User: I'm looking at a strand-rich target surface where greasy and charged groups sit side by side: Y73, W96, I137, I140 and L143 lie among the acids D34, E75 and E141 and the bases K142 and K146. A binder has to cover the first group without stranding the second. The target is the MATH domain and coiled-coil domain-containing protein At3g58410-like, from Macadamia integrifolia.
Target sequence: MTAGAISCNHIWKIEKFSELVKEFHSSEVFTAGDHKWRVNIWPKGNREEKGKSLSLFLELNDLTTLLPGRGVYVEAQLRVVDQVNGKHVERKFTVWFNDSIKTWGWGNFLSLNSLINQSKGYLVKDVCIIEAHLQLIGAIEKLGQKLE
The first incumbent is a 93-residue minibinder.
Starting binder: MIEEARPDAEDGGRKIRIHMRNEDGEVKTLSVRKDGDKRIIQYDDDEEKAYEINSTFEVPFGDKALKVRVRKNALILEYGDEVWLVKLYFRDQ

A model of the two together, with the target as the first chain:
Amino acid sequence: MTAGAISCNHIWKIEKFSELVKEFHSSEVFTAGDHKWRVNIWPKGNREEKGKSLSLFLELNDLTTLLPGRGVYVEAQLRVVDQVNGKHVERKFTVWFNDSIKTWGWGNFLSLNSLINQSKGYLVKDVCIIEAHLQLIGAIEKLGQKLE
Amino acid sequence: MIEEARPDAEDGGRKIRIHMRNEDGEVKTLSVRKDGDKRIIQYDDDEEKAYEINSTFEVPFGDKALKVRVRKNALILEYGDEVWLVKLYFRDQ
């Protein structure tokens, strides 16, 4: 078995950011290792962060890995890119993704005041750039009952 | 049966430690690192041992044996009637 790349840098360029009207939006599904992932964004905040912050979460989007007794351990970093000064907003975590923990991230990832501040570079020509950096550590899978 | 098993990274990702708990609540670990074509494996607090890829060994775990089949980037664990695949994503140097 050859695992896919054990590290991945996925870039999500969100054009016409101000025209996003849904509560949340998802990136395309991407692969890291043998697992599928996506990033979910709440442009105006999730739950208690509504109207306060941009919320950003990494999601394990792989039904096979979400079966009971399975999981993947990941060191990850989510980033909102500062397109002007390189002062990105970055948050790093290490999480055991499984059937009980399918997403991880921050409701208060970046304040809306900072997001819309033109001098900070998070929105340039109405484009927001999100990056997800994943480093896989290991995965566990129950193969079934022993017949073999 | 194994009720919980999960990997964790140590030594900058060059060593992977697998934490395992059985139905009796007993917790043991398997720590694995590469050494060329061999895998250096430590069961709990035992001495490290070098294993060839595709070899097999057993260790006690509760009132049963845990059978460990060594693969290049994985371990296959057999415990009672259960078979588990543990993928190991070693970090390159």
């Amino acid at each position: 078995m050859t695992a896919g790349a054990i590290s991945c840098n996925h870039i999500w360029k969100i054009e016409k950011f101000s025209e996003l009207v849904k509560e949340f939006h998802s990136s395309e599904v991407f692969t890291a290792g043998d697992h599928k992932w996506r990033v979910n964004i709440w442009p105006k905040g999730n739950r208690e962060e509504k109207g306060k912050s941009l919320s950003l979460f990494l999601e394990l989007n792989d039904l096979t890995t979400l079966l009971p007794g399975r999981g993947v351990y990941v060191e990850a970093q989510l980033r909102v890119v500062d397109q002007v000064n390189g002062k990105h907003v970055e948050r790093k975590f290490t999480v055991w993704f499984n059937d009980s923990i399918k997403t991880w991230g921050w409701g208060n990832f970046l304040s809306l005041n900072s997001l819309i501040n033109q001098s900070k570079g998070y929105l340039v020509k109405d484009v927001c750039i999100i990056e997800a950096h994943l480093q896989l550590i290991g995965a566990i899978e129950k193969l079934g009952q022993k017949l073999e | 049966m194994i009720e919980e098993a999960r990997p964790d990274a140590e030594d900058g990702g060059r060593k992977i430690r697998i934490h395992m708990r059985n139905e009796d609540g007993e917790v043991k670990t398997l720590s694995v690192r590469k050494d060329g074509d061999k895998r250096i494996i430590q069961y709990d607090d035992d001495e490290e041992k070098a294993y060839e890829i595709n070899s097999t060994f057993e260790v006690p775990f509760g009132d049963k044996a845990l059978k460990v089949r060594v693969r290049k980037n994985a371990l296959i664990l057999e415990y009672g009637d259960e078979v588990w695949l543990v993928k190991l994503y070693f970090r390159d140097q």
What should I know before we change anything?

Expert: All the structures and outcomes here are computational predictions, not measurements: a computed interface score, not an experiment, underlies each reported effect on binding. Whether any of these designs really binds is unknown. In the starting model, the binder's last strand, residues 82 to 87, lies along the target's strand from I137 to G144. Backbone H-bonds join the two, and side chains from the binder's first strand and its C-terminal loop add contacts.

User: Take the first mutant: D to G at position 8, K to L at position 87 and Y to F at position 89. How does it do?

Expert: It is strongly disfavored by the calculation, so the incumbent stays. In the incumbent, binder D8, on the first strand, packs against target Y73. K87, on the last strand, forms a salt bridge with D34 and packs on M1 and A139. Y89, in the loop beyond, covers A3, I6 and L136 to G138. The mutant's model settles on no reliable placement, so its new contacts can't be read. Leucine's lack of charge opposite D34 may contribute, but the three replacements are not separated.

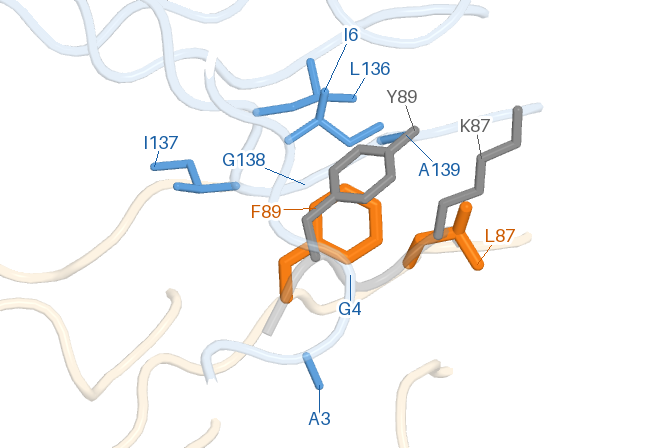
Close-up of Y89F and K87L, with the old side chains gray, the new ones orange and target residues including I6, I137 and A139 blue. Dashes in these pictures mark polar contacts in a single prediction; only those that persist from model to model count as bonds in the text.

User: What if Y to F at position 89 comes instead with R to H at position 6 and E to L at position 82?

Expert: The calculation disfavors this mutant strongly as well, and the incumbent is unchanged. Binder R6, on the first strand, packs on target W96, while E82, at the start of the last strand, forms a salt bridge with K142. Again the modelled complex is too uncertain to show what replaces those contacts. Leucine cannot pair with K142's charge, which is one plausible cost. Y89F is common to both mutants so far, yet neither tests it alone.

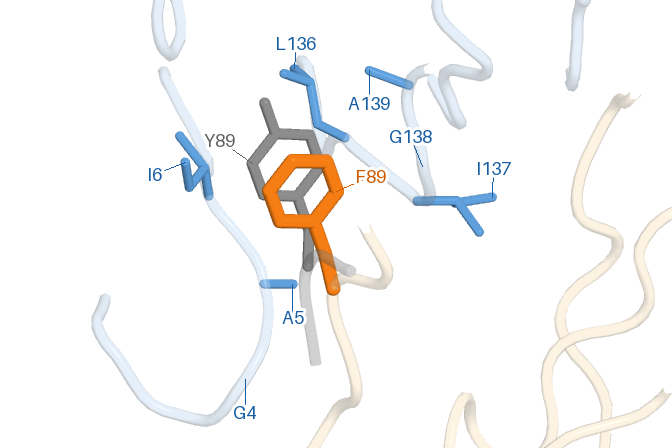
Close-up of Y89F beside target residues including I6, L136, I137 and G138.

User: Next, two acids on the last strand: L to E at position 85 and K to D at position 87.

Expert: Disfavored, by a plain margin, so neither replacement is kept. L85 packs on target M1 and L143; E85 keeps L143 but loses M1. D87 loses the salt bridge with D34 and the packing on M1. Both positions keep their backbone H-bonds, to E141 and A139, so the strand pairing survives here. The likely problem is charge: both new acids sit close to target E141, which is also negative.

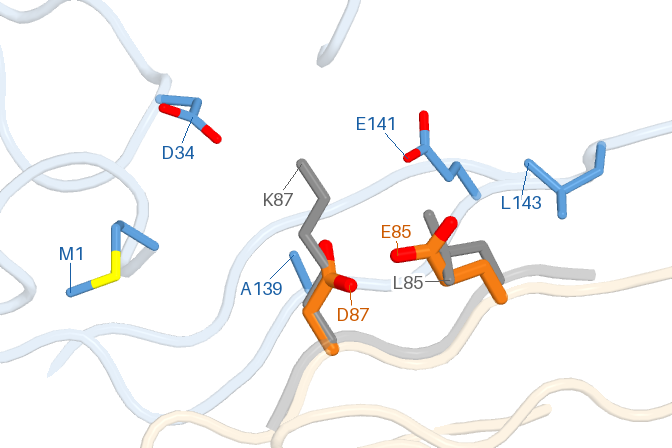
Close-up of K87D and L85E beside target residues M1, D34, A139, E141 and L143.

User: Now I to Q at position 16, E to R at position 82 and F to M at position 90?

Expert: This mutant is disfavored by the calculation, and the incumbent remains. I16, on the second strand, only grazes target I137; Q16 grazes G138 and A139 too. M90, in the C-terminal loop, gains a backbone H-bond with I137. R82, however, swaps a salt bridge with K142 for a like charge beside it, a reasonable suspect for the drop. Elsewhere on the binder, P7 loses G138, D8 loses Y73 and W84 loses I140, so the blame can't be pinned on one replacement.

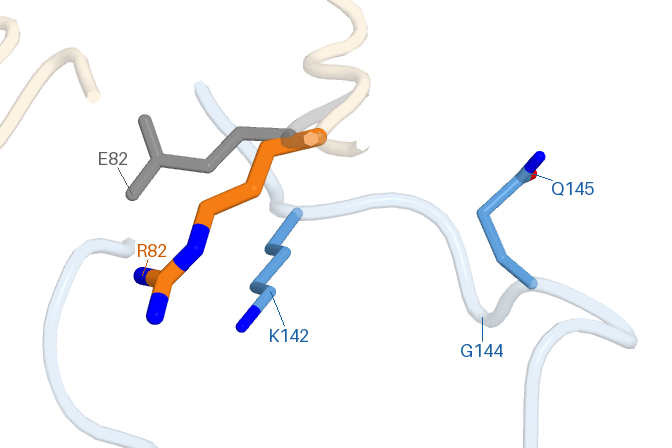
Close-up of E82R beside target residues K142, G144 and Q145.

User: Then a broader change: P to F at position 7, A to S at position 9, K to N at position 87 and Y to Q at position 89.

Expert: The calculation comes out strongly against it, and nothing carries forward. On the incumbent's first strand, P7 packs on target W96, G138 and I140, and A9 on I137. K87 and Y89 make the contacts described earlier. No trustworthy arrangement emerges for the mutant. N87 has no charge to offer D34, which may matter, though four simultaneous replacements leave the cause open.

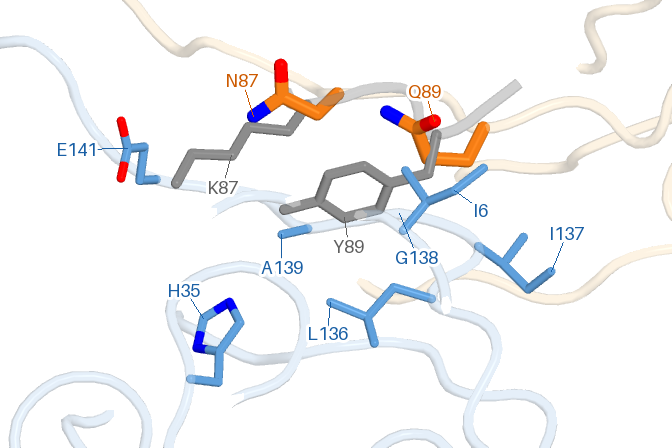
Close-up of Y89Q and K87N beside target residues including H35, I137, A139 and E141.

User: Position 89 again, Y to L this time, with D to Y at position 8.

Expert: Also disfavored, though less severely, and the incumbent holds. Y8 still packs on target Y73. L89 keeps its backbone H-bond with I137 and its packing on I6 and L136 to G138, but loses A3. Binder P7 also loses W96. Leucine is smaller than tyrosine and not aromatic, so it may cover this patch less well; the paired replacement at position 8 keeps that tentative.

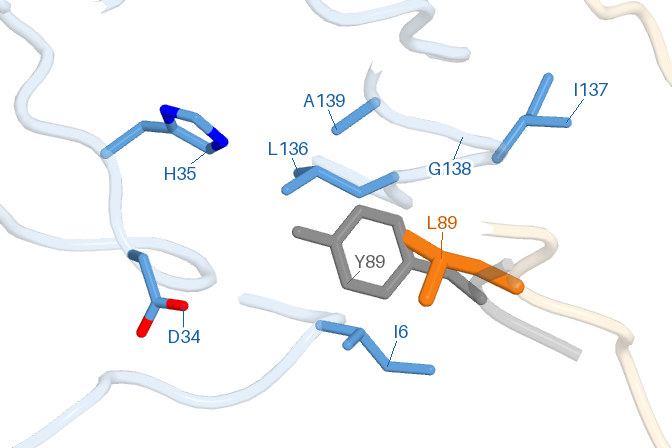
Close-up of Y89L beside target residues including I6, L136, I137 and G138.

User: Suppose K to N at position 87 and Y to Q at position 89 return, now with A to I at position 5 and I to Y at position 16.

Expert: Strongly disfavored by the calculation; the incumbent still stands. A5, on the first strand, lightly meets target W96 and I140, and I16 lightly meets I137. The model gives no dependable pose from which to judge the larger side chains. N87 and Q89 have now appeared in two poor mutants, which makes the pair suspect. Losing K87's charge is a possible reason, not an isolated one.

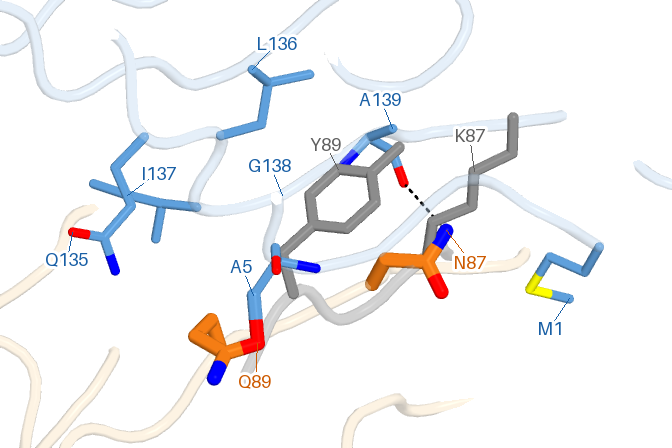
Close-up of Y89Q and K87N beside target residues including M1, L136, I137 and A139.

User: What about D to T at position 8 with K to R at position 87?

Expert: Favored by the calculation, so this mutant becomes the incumbent, carrying T8 and R87. T8 still packs on target Y73. R87 keeps the salt bridge with D34, adds one with E141, and retains both packing and a backbone H-bond at A139, though it loses M1. A positive side chain serving two acids is a sensible explanation, but T8 came along and may share the credit.

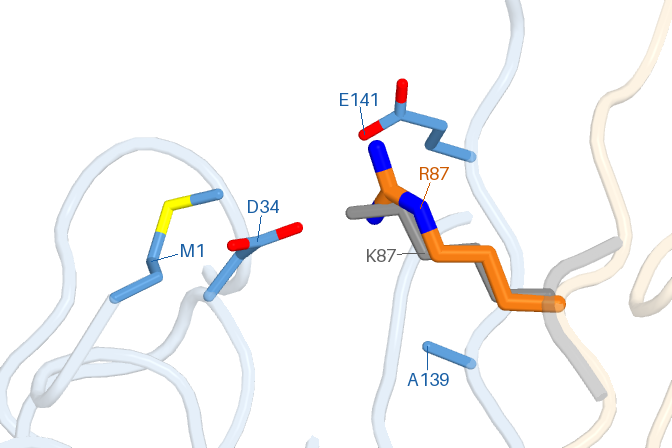
Close-up of K87R beside target residues M1, D34, A139 and E141.

User: From that new incumbent, try E to F at position 82 and R to I at position 87.

Expert: The calculation disfavors the mutant, so E82 and R87 stay. F82 packs on target K142 and Q145 but cannot keep the salt bridge with K142. I87 retains its contacts with A139 but loses the salt bridges with D34 and E141. Probably the added greasy contact does not repay the lost charge pairing, although the two positions changed together.

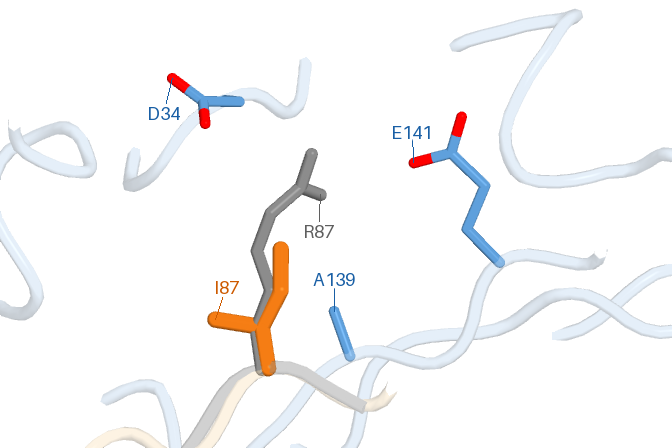
Close-up of R87I beside target residues D34, A139 and E141.

User: Three replacements along the last strand, then: E to L at position 82, V to D at position 83 and L to H at position 85.

Expert: They are disfavored together, and the incumbent is kept. L82 still packs on target K142 without the salt bridge. D83 keeps L143 but loses its backbone H-bond with G144 and its packing on K146. H85 holds on to both E141 and L143, and binder I16 gains packing on I137. The loss of E82's charge opposite K142 may weigh most, but the contacts don't settle it.

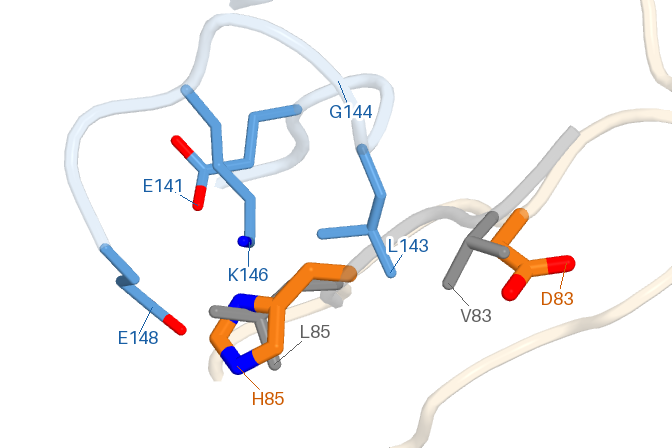
Close-up of V83D and L85H beside target residues including E141, L143, G144 and K146.

User: How about R to Y at position 6 and R to G at position 91?

Expert: That mutant is disfavored too, leaving the incumbent in place. Y6 gives up R6's packing on target W96 for a light touch on I140. R91, in the C-terminal loop, forms a salt bridge with E75, and G91 makes no lasting contact. Glycine has no side chain to answer E75's charge, which probably hurts, but the change at position 6 is a second candidate.

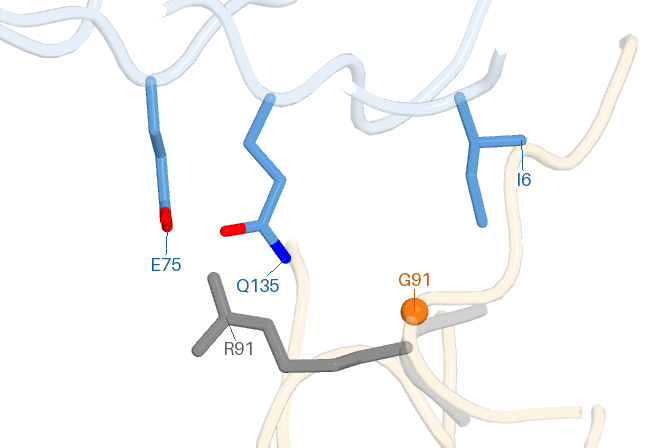
Close-up of R91G beside target residues I6, E75 and Q135.

User: And E to S at position 78, V to W at position 83, W to H at position 84 and Y to L at position 89?

Expert: The calculation strongly disfavors this one, and none of it is kept. In the incumbent, E78, on the strand before the last, lies near target K146. V83 packs on L143 and K146, W84 covers G69 and I140 to K142, and Y89 covers I6 and L136 to G138. The mutant's pose is too unsure to interpret. Histidine is smaller than tryptophan and may cover less, but no single replacement can be blamed.

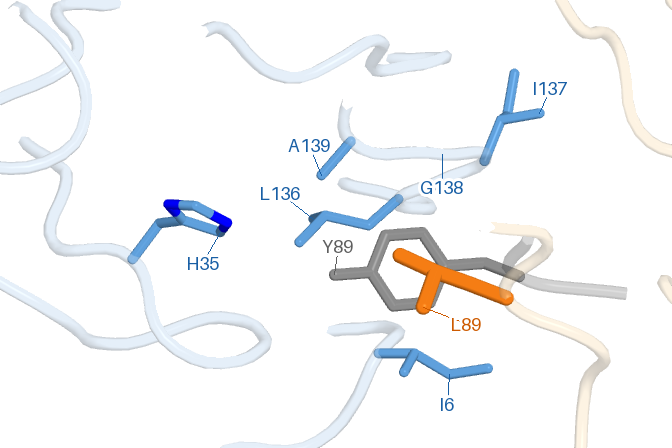
Close-up of Y89L beside target residues including I6, H35, I137 and G138.

User: Now I to E at position 16 with R to Y at position 91.

Expert: Strongly disfavored again; I16 and R91 remain. In the incumbent, I16 only brushes target I137, while R91 pairs with E75. The mutant has no firmly modelled interface to compare. Tyrosine lacks the positive charge that R91 offers E75, so losing that salt bridge is a plausible cost, with E16 an unseparated alternative.

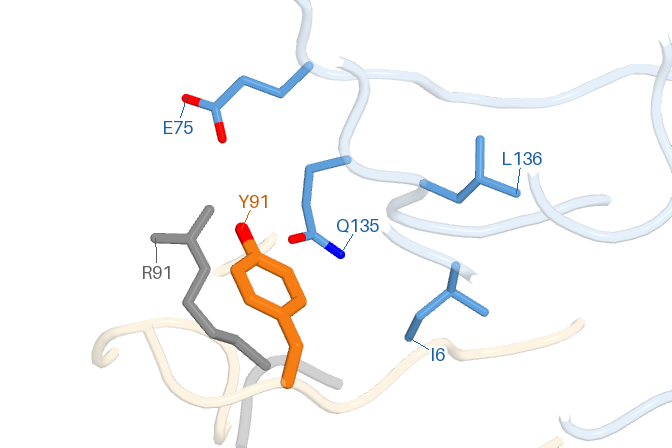
Close-up of R91Y beside target residues I6, E75, Q135 and L136.

User: Next, P to I at position 7, R to S at position 17 and V to A at position 86.

Expert: Here the mutant is favored, and it becomes the incumbent with all three replacements. I7 keeps P7's packing on target Y73, W96, G138 and I140, and adds A139. S17, on the second strand, touches nothing on the target, just as R17 did not. A86 meets A139 and I140 only lightly, where V86 packed on I140. Elsewhere on the binder, N73 gains T2 and A3, while A9 loses I137. Greasy I7 suits its surroundings, but its share of the gain is not isolated.

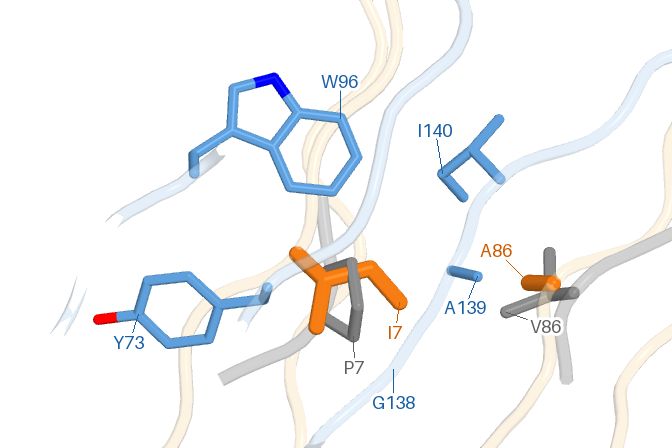
Close-up of P7I and V86A beside target residues Y73, W96, G138, A139 and I140.

User: With I7 in place, consider A to L at position 74, W to D at position 84, L to R at position 85 and R to Y at position 91.

Expert: Strongly disfavored, so the incumbent survives. D84 keeps target K142 but loses G69, I140 and E141. L74 loses A74's packing on T2. R85 retains E141 and L143, and Y91 even gains an H-bond to E75 and packing on I137. Binder N73 loses T2 and A3, and E82 loses K142. Swapping a large aromatic for a small acid at position 84 probably uncovers greasy surface, but the other changes cloud the verdict.

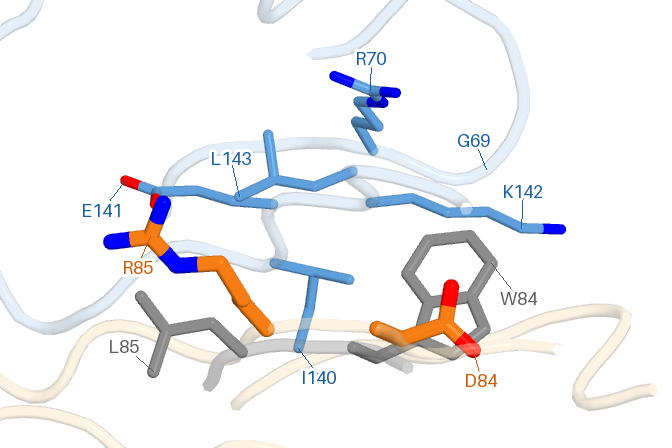
Close-up of L85R and W84D beside target residues including G69, I140, E141 and K142.

User: And E to P at position 3, D to L at position 11, G to K at position 13 and D to N at position 24?

Expert: This mutant is favored by the calculation and becomes the incumbent. K13, in a loop where G13 touched nothing, packs on target E75 and I137 and forms a salt bridge with E75. P3 grazes G69 as E3 did; L11 and N24 make no target contact. Binder N73 loses T2 and A3, and R87 loses its packing on A139. Opposite charges at K13 and E75 offer the clearest explanation, though the other three replacements could contribute.

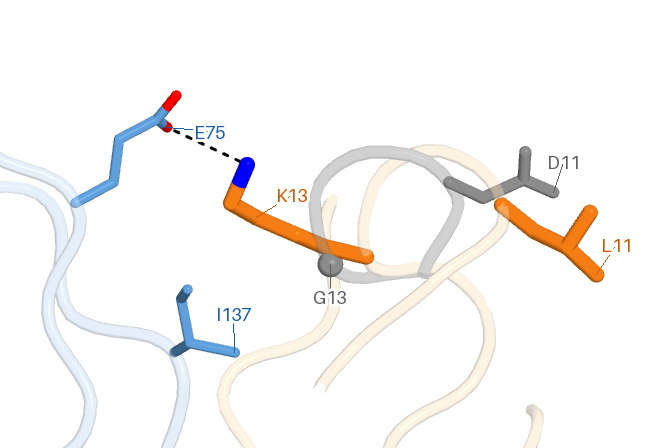
Close-up of G13K and D11L beside target residues E75 and I137.

User: Which design is best overall, and what does this target want from a binder?

Expert: The last mutant is the overall best, and the calculation strongly favors it over the starting design.
Final binder: MIPEARITAELGKRKISIHMRNENGEVKTLSVRKDGDKRIIQYDDDEEKAYEINSTFEVPFGDKALKVRVRKNALILEYGDEVWLARLYFRDQ

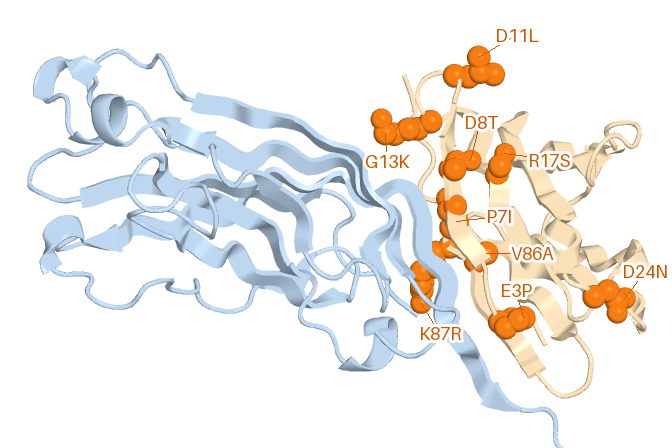
The whole final complex, with the target pale blue, the binder pale orange and the side chains that differ from the start shown as orange spheres.

The predictions favor a binder whose last strand pairs with the target's strand through backbone H-bonds, at V83, L85 and R87, with Y89 continuing the pairing just beyond. That pairing alone is not enough, since several disfavored mutants keep much of it.

Side chains must match their neighbors. Position 87 seems to want a long, positive group near target D34 and E141: R87 belongs to a favored mutant, while L, N, D and I appear only in disfavored ones. Position 91 also seems to want arginine near E75, and K13 adds a second positive partner there. Position 82 seems to want glutamate beside K142; L, F and especially like-charged R look like poor bets.

For greasy surface, the predictions favor isoleucine at position 7, tryptophan at position 84 and tyrosine at position 89. F, L and Q at position 89 all occur in disfavored mutants. L85 is best left alone, as E, H and R there occur only in disfavored mutants too.

Avoid acids near E141, bases near K142, and small or polar substitutes for the large aromatics. Because the replacements were always tested in groups, treat each of these as a reasoned suspicion, not a proven rule.